# Tuning a Three-Helix Minibinder Against a Peptidoglycan Domain Protein

The target is a peptidoglycan domain protein from Cytophagales, or possibly one domain of it: MAKFEDFAGKLLRLEGGYVNHPLDKGGPTKYGVILSVWQQYGHDKDGDGDIDAEDIKMLSEDDARYIAKKIFWDYFRADFILNQSVAEFIVDWGYHSGRKTVAKIVQRVLKVTIDGIVGAQTLAAINCADQEKLFDQLKSERTVFLENIVKRRPDQMVFYRGWMNRLKAFKYNPA

The starting design is a 64-residue minibinder: QFSGKDLRRMEQLVREGVRLMKEGTDVPGAIEVWIQIMNLAERIGMTNEELKKVMERIFELMAQ

The two are predicted to dock like this:
């Protein structure tokens, strides 16, 4: 069964410190946690009565682990995904592109009810699929997803190489 | 705390689910067994953390 702590360690190594790129629609970001996510699921770090870029600058690794676990890993019920590589890829994609959006893509690939809710049917379909074929298919789908972002919004091309480098770093492991 | 009957049924379901997944010839049957695992856990009040521990233990025993 997939282990959150193995995923969290890899996620934190891949995510950088504080950034606020003008073309990044997520705005202020630290450890991959964007401002809007922290506004919805976090708390006021600096005690000034609101949640803004200063709160993002104050995020700890433990704050990022909380978001990664409670908002993303648990959303996909990834503790019940048997293959670590499949679990990590799905959750990483949800972390960057939206958990409901990615859940629907997974459901479409597996030809189950496309409702964005990871229940028993979706989990069973994930675990019963050929794991390497599923992993490779999801990588192909993420490639298409990223290409479509740039097609719709050409200014996002500045991020595309970084997105593709992250995608290529994911490797299937049968264990 | 869970009854011995409920824990034996959970073990039977998990073992059957793993068998079907390894065999790979009855995907609808494997999905149905996985659904029964989740429904049993809900019915007996087993939390996700408790179910995770039970399944990990069964997988360890099956790997021996």
């Amino acid at each position: 069964m997939a282990k959150f702590e193995d995923f969290a360690g890899k996620l934190l190594r891949l995510e950088g410190g504080y950034v606020n790129h003008p073309l990044d629609k997520g705005g202020p970001t630290k450890y991959g946690v964007i401002l809007s996510v922290w506004q919805q699921y976090g708390h006021d770090k600096d005690g000034d009565g609101d949640i803004d870029a200063e709160d993002i600058k104050m995020l700890s690794e433990d704050d990022a682990r909380y978001i990664a676990k409670k908002i993303f890993w648990d959303y996909f019920r990834a503790d019940f995904i048997l293959n670590q590589s499949v679990a990590e890829f799905i959750v990483d994609w949800g972390y960057h592109s939206g958990r409901k959006t990615v859940a629907k893509i997974v459901q479409r690939v597996l030809k189950v009810t496309i409702d964005g809710i990871v229940g028993a049917q979706t989990l069973a379909a994930i675990n019963c699929a050929d794991q390497e074929k599923l992993f490779d298919q999801l990588k192909s789908e993420r490639t298409v997803f990223l290409e479509n972002i740039v097609k719709r919004r050409p200014d996002q091309m500045v991020f595309y190489r970084g997105w593709m480098n992250r995608l290529k770093a994911f490797k299937y492991n049968p264990a | 705390q869970f009854s011995g009957k409920d824990l034996r049924r959970m073990e039977q379901l998990v073992r059957e689910g793993v068998r079907l997944m390894k065999e790979g010839t009855d995907v609808p049957g494997a999905i149905e067994v996985w659904i029964q695992i989740m429904n049993l856990a809900e019915r007996i009040g087993m939390t996700n953390e408790e179910l995770k521990k039970v399944m990990e233990r069964i997988f360890e025993l099956m790997a021996q």

The site on the target has a helical part, made of Ala120, Gln121, Leu123, Ala124, Ala125, Asn127 and Cys128, and a loop part, made of Met1, Arg77, Asp79, Phe80 and Leu82. In the starting design, binder helices 1 and 2 meet the helical part, while helix 3 lies against the loops.

Every structure and outcome here is a prediction from a structural model, plausible but untested by experiment. Each variant is built on the best design so far and compared with it.

## 1. M21F

Met21, in binder helix 1, rests against target Cys128. Once M21F is in the sequence, predicted affinity is lower, so methionine stays. The model cannot place this variant reliably. A rigid ring may fit here less easily than a flexible chain.

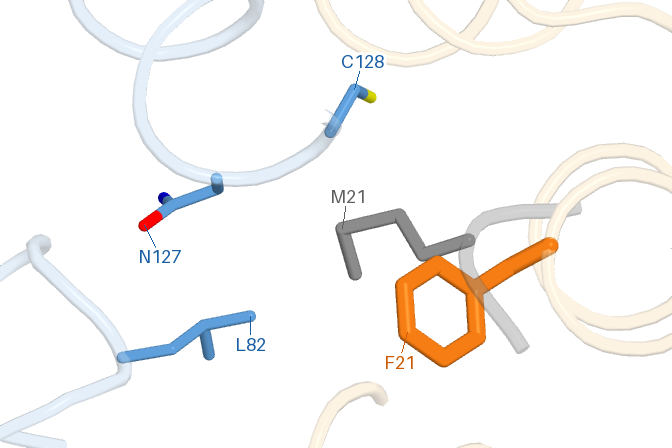
M21F near target Leu82, Asn127 and Cys128, with the old side chain in gray, the new one in orange and target residues in blue. Each close-up shows one of several predicted models, with close polar atoms joined by dashes; the text follows the consensus of the predictions, so the two can differ.

## 2. W34F

Trp34, in binder helix 2, touches target Ala124. Under W34F, modelled binding is far better, and this becomes the best design so far.

Phe34 reaches target Leu123, Ala124, Asn127 and Cys128. In helix 3, binder Met55 and Ile58 gain contact with target Leu82, and binder Glu56 with target Met1. The smaller ring probably lets the whole binder settle closer while keeping this spot hydrophobic.

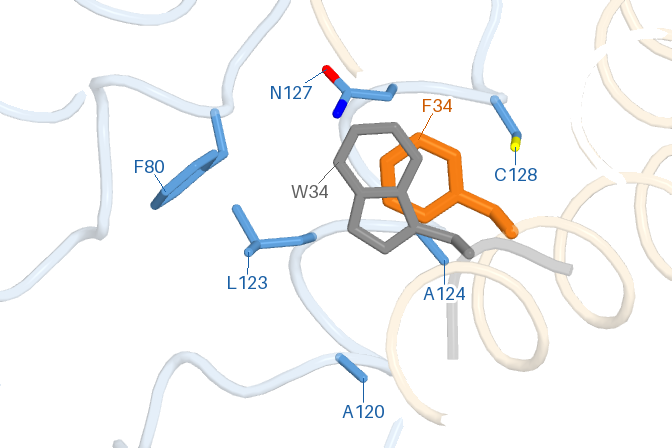
W34F among target Phe80, Ala120, Leu123, Ala124, Asn127 and Cys128.

## 3. I35Y and E56R

Binder Ile35, in helix 2, touches target Gln121, while binder Glu56 meets target Met1. The binder bearing I35Y and E56R is predicted to stick far worse than the best design so far, and both mutations are dropped. No dependable pose emerges. Either the bulky tyrosine or the charge reversal could be responsible.

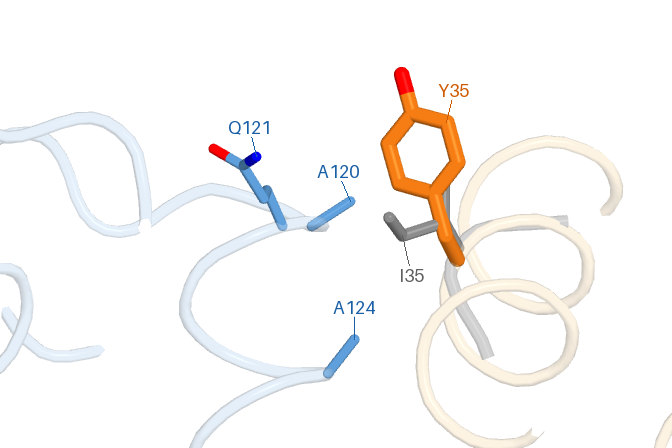
I35Y beside target Ala120, Gln121 and Ala124.

## 4. F34D and N39M

Binder Phe34 covers the target helix around Ala124, while binder Asn39, also in helix 2, only grazes target Ala120. The form with F34D and N39M is expected to perform far worse and is set aside. Its placement is uncertain, but burying a charged aspartate where a hydrophobic ring sat is the likelier problem.

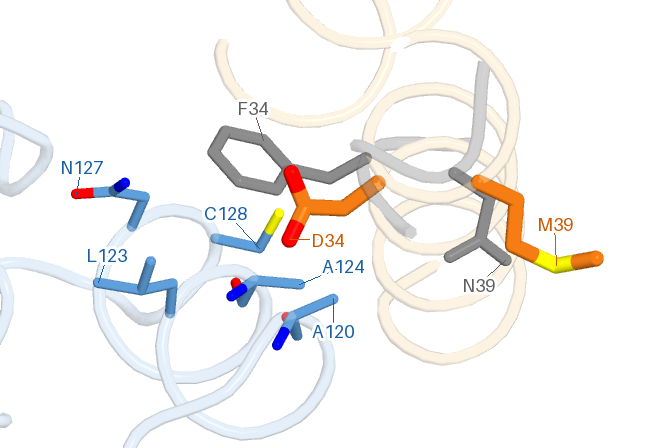
F34D and N39M laid onto the earlier design's pose, with target Ala120, Leu123, Ala124, Asn127 and Cys128.

## 5. M38D and E56M

Met38, in binder helix 2, lies on target Ala120, and binder Glu56 on target Met1. According to the prediction, M38D with E56M makes the binder far worse at holding the target, so neither is kept. The pose is unresolved. Aspartate may be the culprit, since an alanine side chain offers nothing to offset its charge.

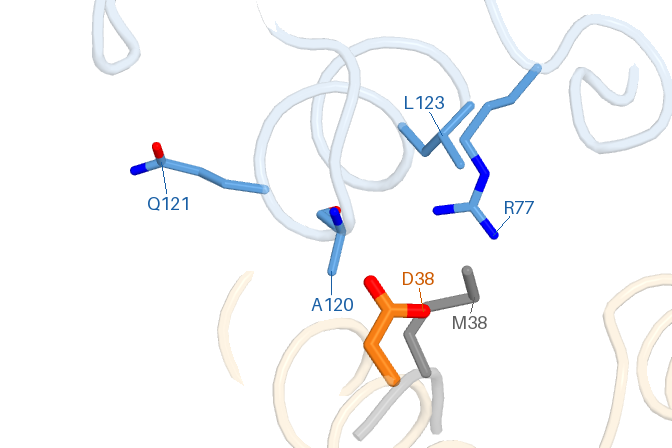
M38D near target Arg77, Ala120, Gln121 and Leu123.

## 6. I35W and M38W

Binder Ile35 and Met38 sit a turn apart, against target Gln121 and Ala120 respectively. With both changed to tryptophan, computed affinity is far lower, and the pair is discarded. The model finds no convincing arrangement, perhaps because two large rings hold the facing helices apart.

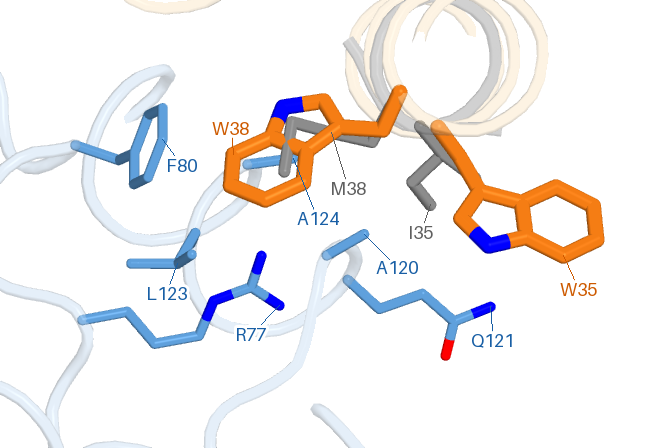
I35W and M38W with target Arg77, Phe80, Ala120, Gln121, Leu123 and Ala124.

## 7. M21R and F34D

Binder Met21 and Phe34 both touch target Cys128. Under M21R and F34D, predicted binding is far worse, and the W34F design stands. No trustworthy pose shows why. Both mutations put charge on a largely nonpolar patch, though neither is tested alone.

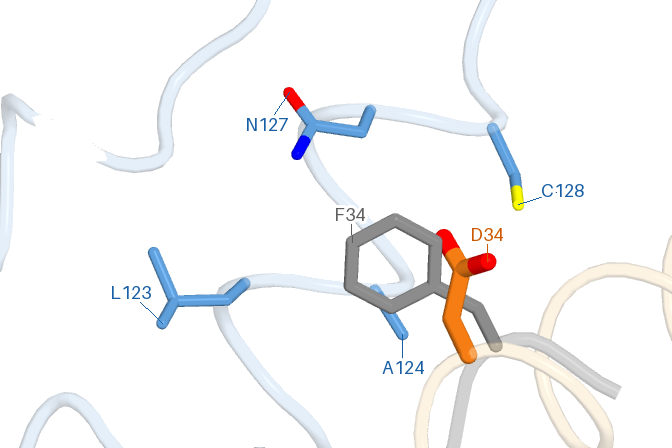
F34D facing target Leu123, Ala124, Asn127 and Cys128.

## 8. N48W

Asn48, in binder helix 3, leans on target Phe80. The binder bearing N48W is expected to stick far worse, so asparagine remains.

Trp48 touches target Arg77, Phe80 and Leu123, and binder Met21 gains target Leu82 and Asn127. However, binder Ala30 loses target Cys128, and binder Met55 and Ile58 lose target Leu82. The large ring seems to make its own contacts at the price of shifting the rest of the interface.

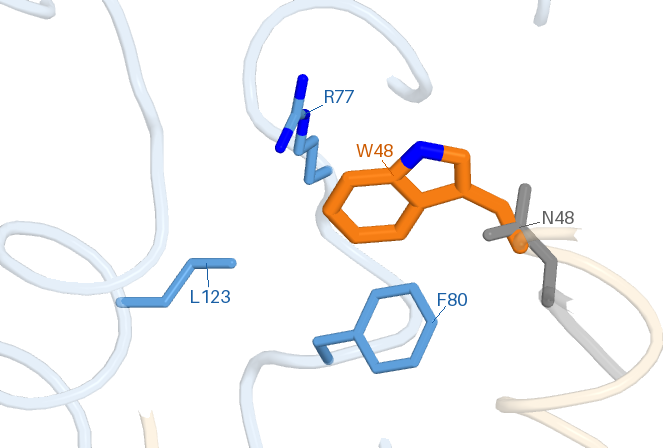
N48W among target Arg77, Phe80 and Leu123.

## 9. L51Y and I58L

In helix 3, binder Leu51 meets target Phe80, and binder Ile58 meets target Leu82. In the model, the form with L51Y and I58L performs far worse and is not kept. It has no reliable pose. Tyrosine may crowd target Phe80, although the change in branching at binder position 58 could also matter.

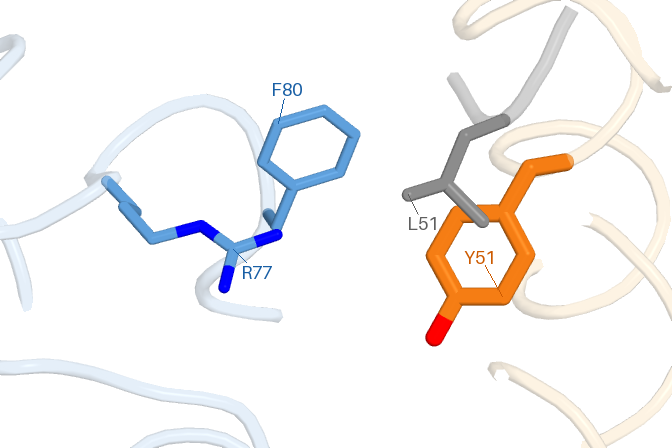
L51Y beside target Arg77 and Phe80.

## 10. I31V and L51I

Ile31, in binder helix 2, touches target Ala124, Ala125 and Cys128, and binder Leu51 touches target Phe80. The prediction is that I31V with L51I weakens the binder's hold, so both are dropped.

Binder Val31 loses target Ala125, while binder Ile51 still meets target Phe80. Binder Met55 also slips off target Leu82. Even these conservative swaps appear to loosen the fit.

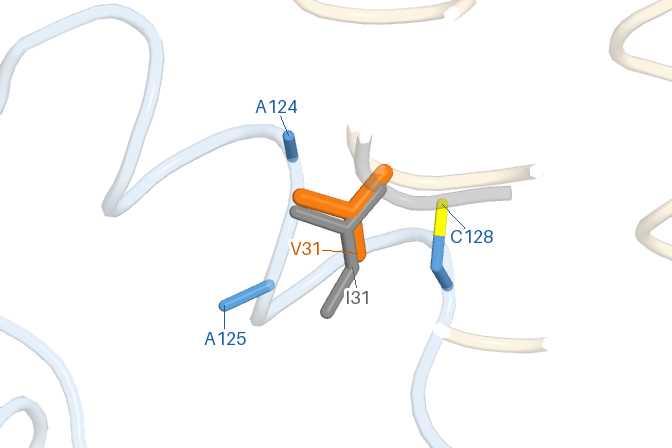
I31V near target Ala124, Ala125 and Cys128.

## 11. L51W and F59V

Binder Leu51 sits against target Phe80, and binder Phe59, farther along helix 3, against target Met1. Once L51W and F59V are in place, predicted affinity is far lower, and neither is retained. The model cannot settle on a pose. Crowding at the first position or lost packing at the second could explain it.

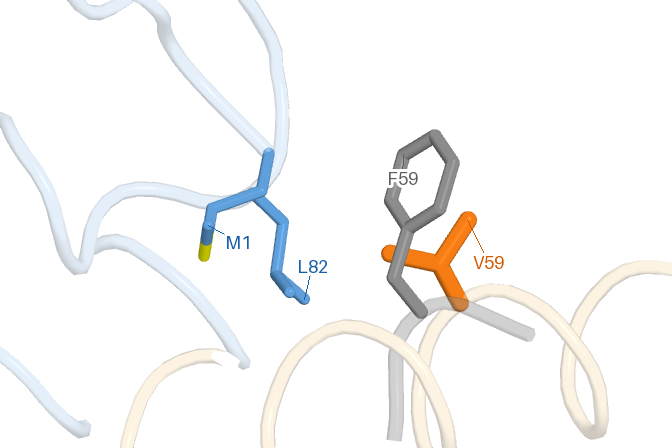
F59V beside target Met1 and Leu82.

## 12. I35K

Binder Ile35 contacts target Gln121. Under I35K, computed binding is far worse, so isoleucine stays. There is no firm pose to inspect, but this mutation comes alone, which suggests that the position prefers a compact hydrophobic side chain to a long, charged one.

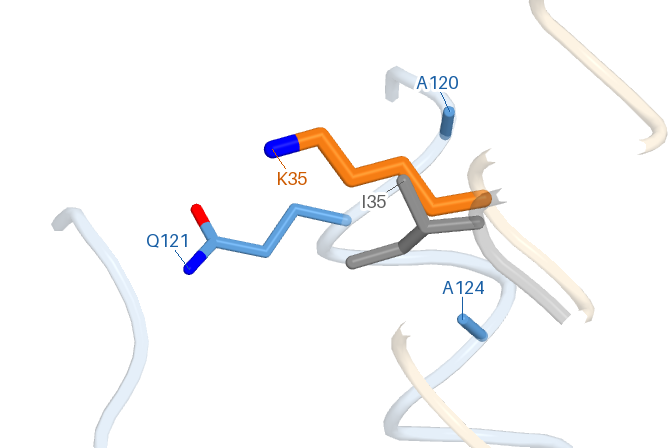
I35K near target Ala120, Gln121 and Ala124.

## 13. M38V and E56Q

Binder Met38 touches target Ala120, and binder Glu56 touches target Met1. The binder carrying M38V and E56Q is predicted to stick far worse and is set aside.

Binder Val38 still meets target Ala120, but binder Gln56 only brushes target Met1, and binder Met55 loses target Leu82. Valine is shorter than methionine and less suited to helices, which may contribute. The modest contact changes do not fully explain so large a drop.

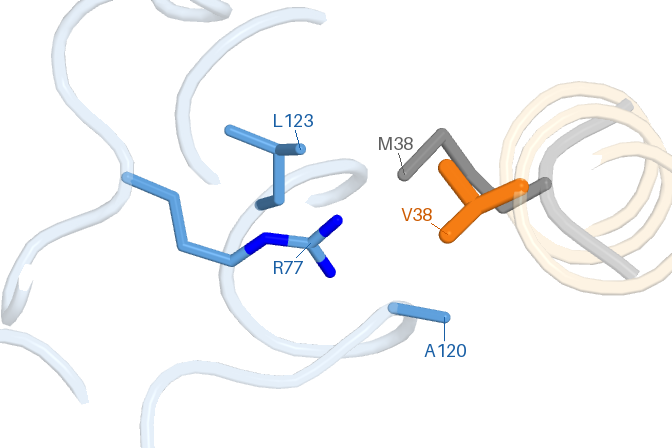
M38V with target Arg77, Ala120 and Leu123.

## 14. A30L and M55I

Ala30, in binder helix 2, touches target Cys128, while binder Met55 spans target Met1, Phe80 and Leu82. The form with A30L and M55I is expected to perform far worse, and it is discarded. Its position on the target is unclear. Leucine may need more room than alanine leaves, or isoleucine may lack methionine's reach.

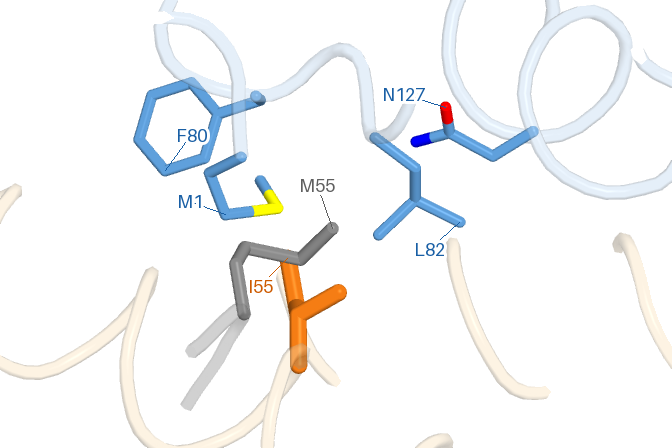
M55I among target Met1, Phe80, Leu82 and Asn127.

## 15. E56L

Binder Glu56 lies against target Met1. According to the prediction, E56L makes the binder worse at holding the target, so glutamate remains.

Leu56 hardly reaches target Met1, and binder Met55 loses target Leu82, although binder Met38 gains target Leu123. Glutamate's length or polarity may suit this spot better than extra hydrophobicity does.

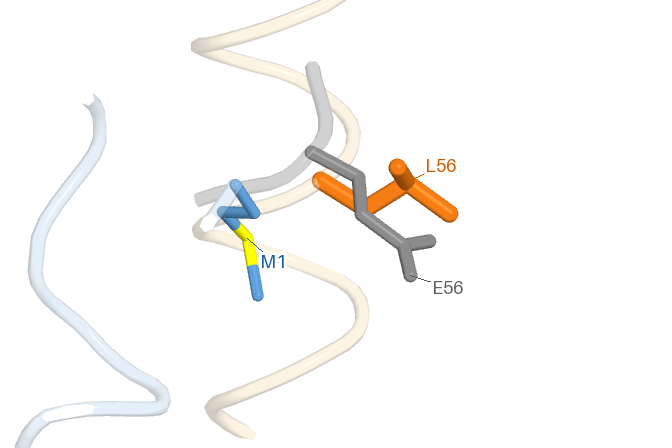
E56L beside target Met1.

## 16. F34M and F59M

Binder Phe34 contacts target Leu123, Ala124, Asn127 and Cys128, and binder Phe59 contacts target Met1. With F34M and F59M in the sequence, predicted affinity is higher, and this becomes the best design so far.

Binder Met34 keeps target Ala124 and Cys128, binder Met59 spans target Met1 and Leu82, and binder Met38 gains target Leu123 and Ala124. Meanwhile, binder Met55, Glu56 and Ile58 lose target Phe80, Met1 and Leu82, respectively. Flexible methionines may let the surfaces mesh better, but the credit belongs to the pair.

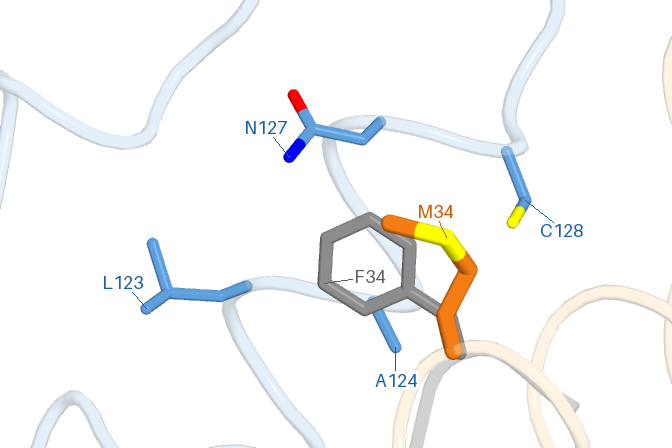
F34M facing target Leu123, Ala124, Asn127 and Cys128.

## 17. G17F and I31Q

Gly17, in binder helix 1, has no consistent contact with the target, while binder Ile31 touches target Ala124, Ala125 and Cys128. Under G17F and I31Q, modelled binding is better, and both are carried forward.

Binder Phe17 reaches target Cys128, and binder Gln31 keeps isoleucine's partners. Binder Ile35 gains target Ala124, and binder Met55 regains target Phe80. Binder Ala30 and Met34 lose target Cys128, and binder Met38 loses target Ala124. Replacing glycine may add packing and steady the helix, though its effect cannot be separated from glutamine's.

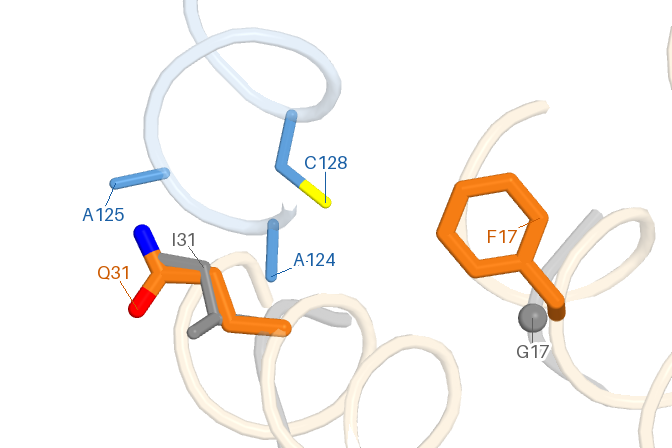
G17F and I31Q near target Ala124, Ala125 and Cys128.

## 18. V27F and K52M

Val27, in binder helix 2, skims target Cys128. Lys52, in binder helix 3, touches target Met1 and forms a salt bridge with target Asp79. The binder bearing V27F and K52M is predicted to stick worse than the best design so far, so neither is kept.

Binder Phe27 still only skims target Cys128. Binder Met52 touches target Met1, Asp79 and Phe80 but cannot form the salt bridge, a plausible source of the loss.

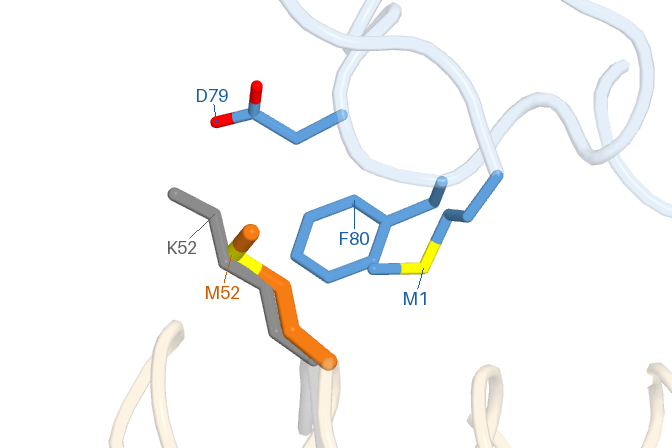
K52M with target Met1, Asp79 and Phe80.

## 19. M38T and L51I

Binder Met38 now rests on target Ala120 and Leu123, and binder Leu51 on target Phe80. In the model, the form with M38T and L51I performs worse, and it is dropped.

Binder Thr38 touches target Phe80 and Ala120, and binder Ile51 keeps target Phe80. Binder Phe17, Met34 and Ala41 gain target Leu82, Asn127 and Phe80, respectively. However, binder Gln31 loses target Ala125, binder Asn48 loses target Phe80, and the salt bridge to target Asp79 breaks. These losses apparently outweigh the gains.

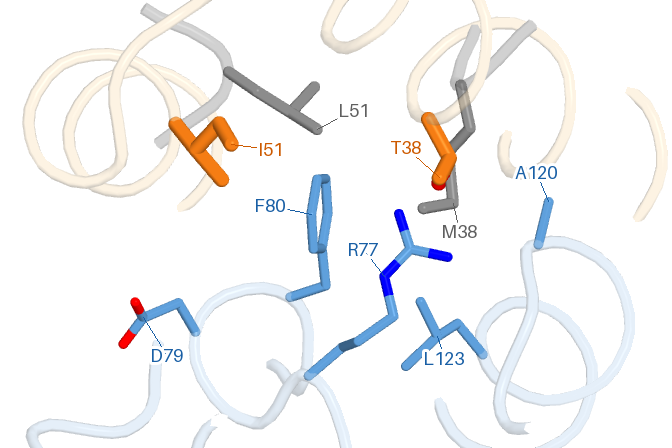
M38T and L51I among target Arg77, Asp79, Phe80, Ala120 and Leu123.

## The final design

The best design overall is variant 17: QFSGKDLRRMEQLVREFVRLMKEGTDVPGAQEVMIQIMNLAERIGMTNEELKKVMERIMELMAQ

It differs from the start by G17F, I31Q, W34M and F59M. It is predicted to bind far better than the starting design, and the model is confident in its interface.

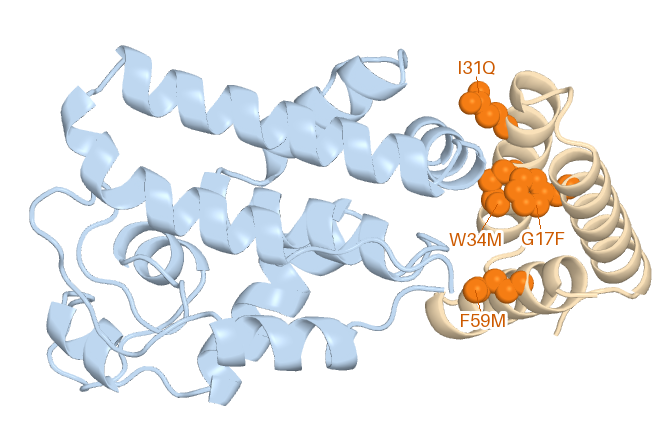
The final complex, with the target in pale blue, the binder in pale orange and side chains that differ from the start as orange spheres.

## What this target wants from a binder

Against the target helix, the predictions favor uncharged, mostly hydrophobic side chains. Binder Phe17 and Met21 cover target Cys128, while binder Gln31, Met34, Ile35 and Met38 line the face around target Ala120 and Ala124. Size matters at binder position 34, where phenylalanine far outperforms tryptophan, and methionine does better again when paired with F59M. Binder position 35 favors isoleucine, and position 31 accepts polar glutamine, at least alongside G17F.

Against the target loops, the predictions favor binder Asn48, Leu51 and Met55 around target Phe80, with flexible Met55 and Met59 covering target Leu82. They also favor keeping binder Glu56 near target Met1, and a positive Lys52 opposite target Asp79.

The predictions argue against large rings at binder positions 21 and 48, and against lysine at 35. Paired mutations give less direct warnings against aspartate at 34 or 38, bulky aromatics at 35, 38 or 51, and beta-branched residues at 38, 51 or 55. Throughout, the favored side chains are those that fill their own space while leaving the binder seated on both parts of the site.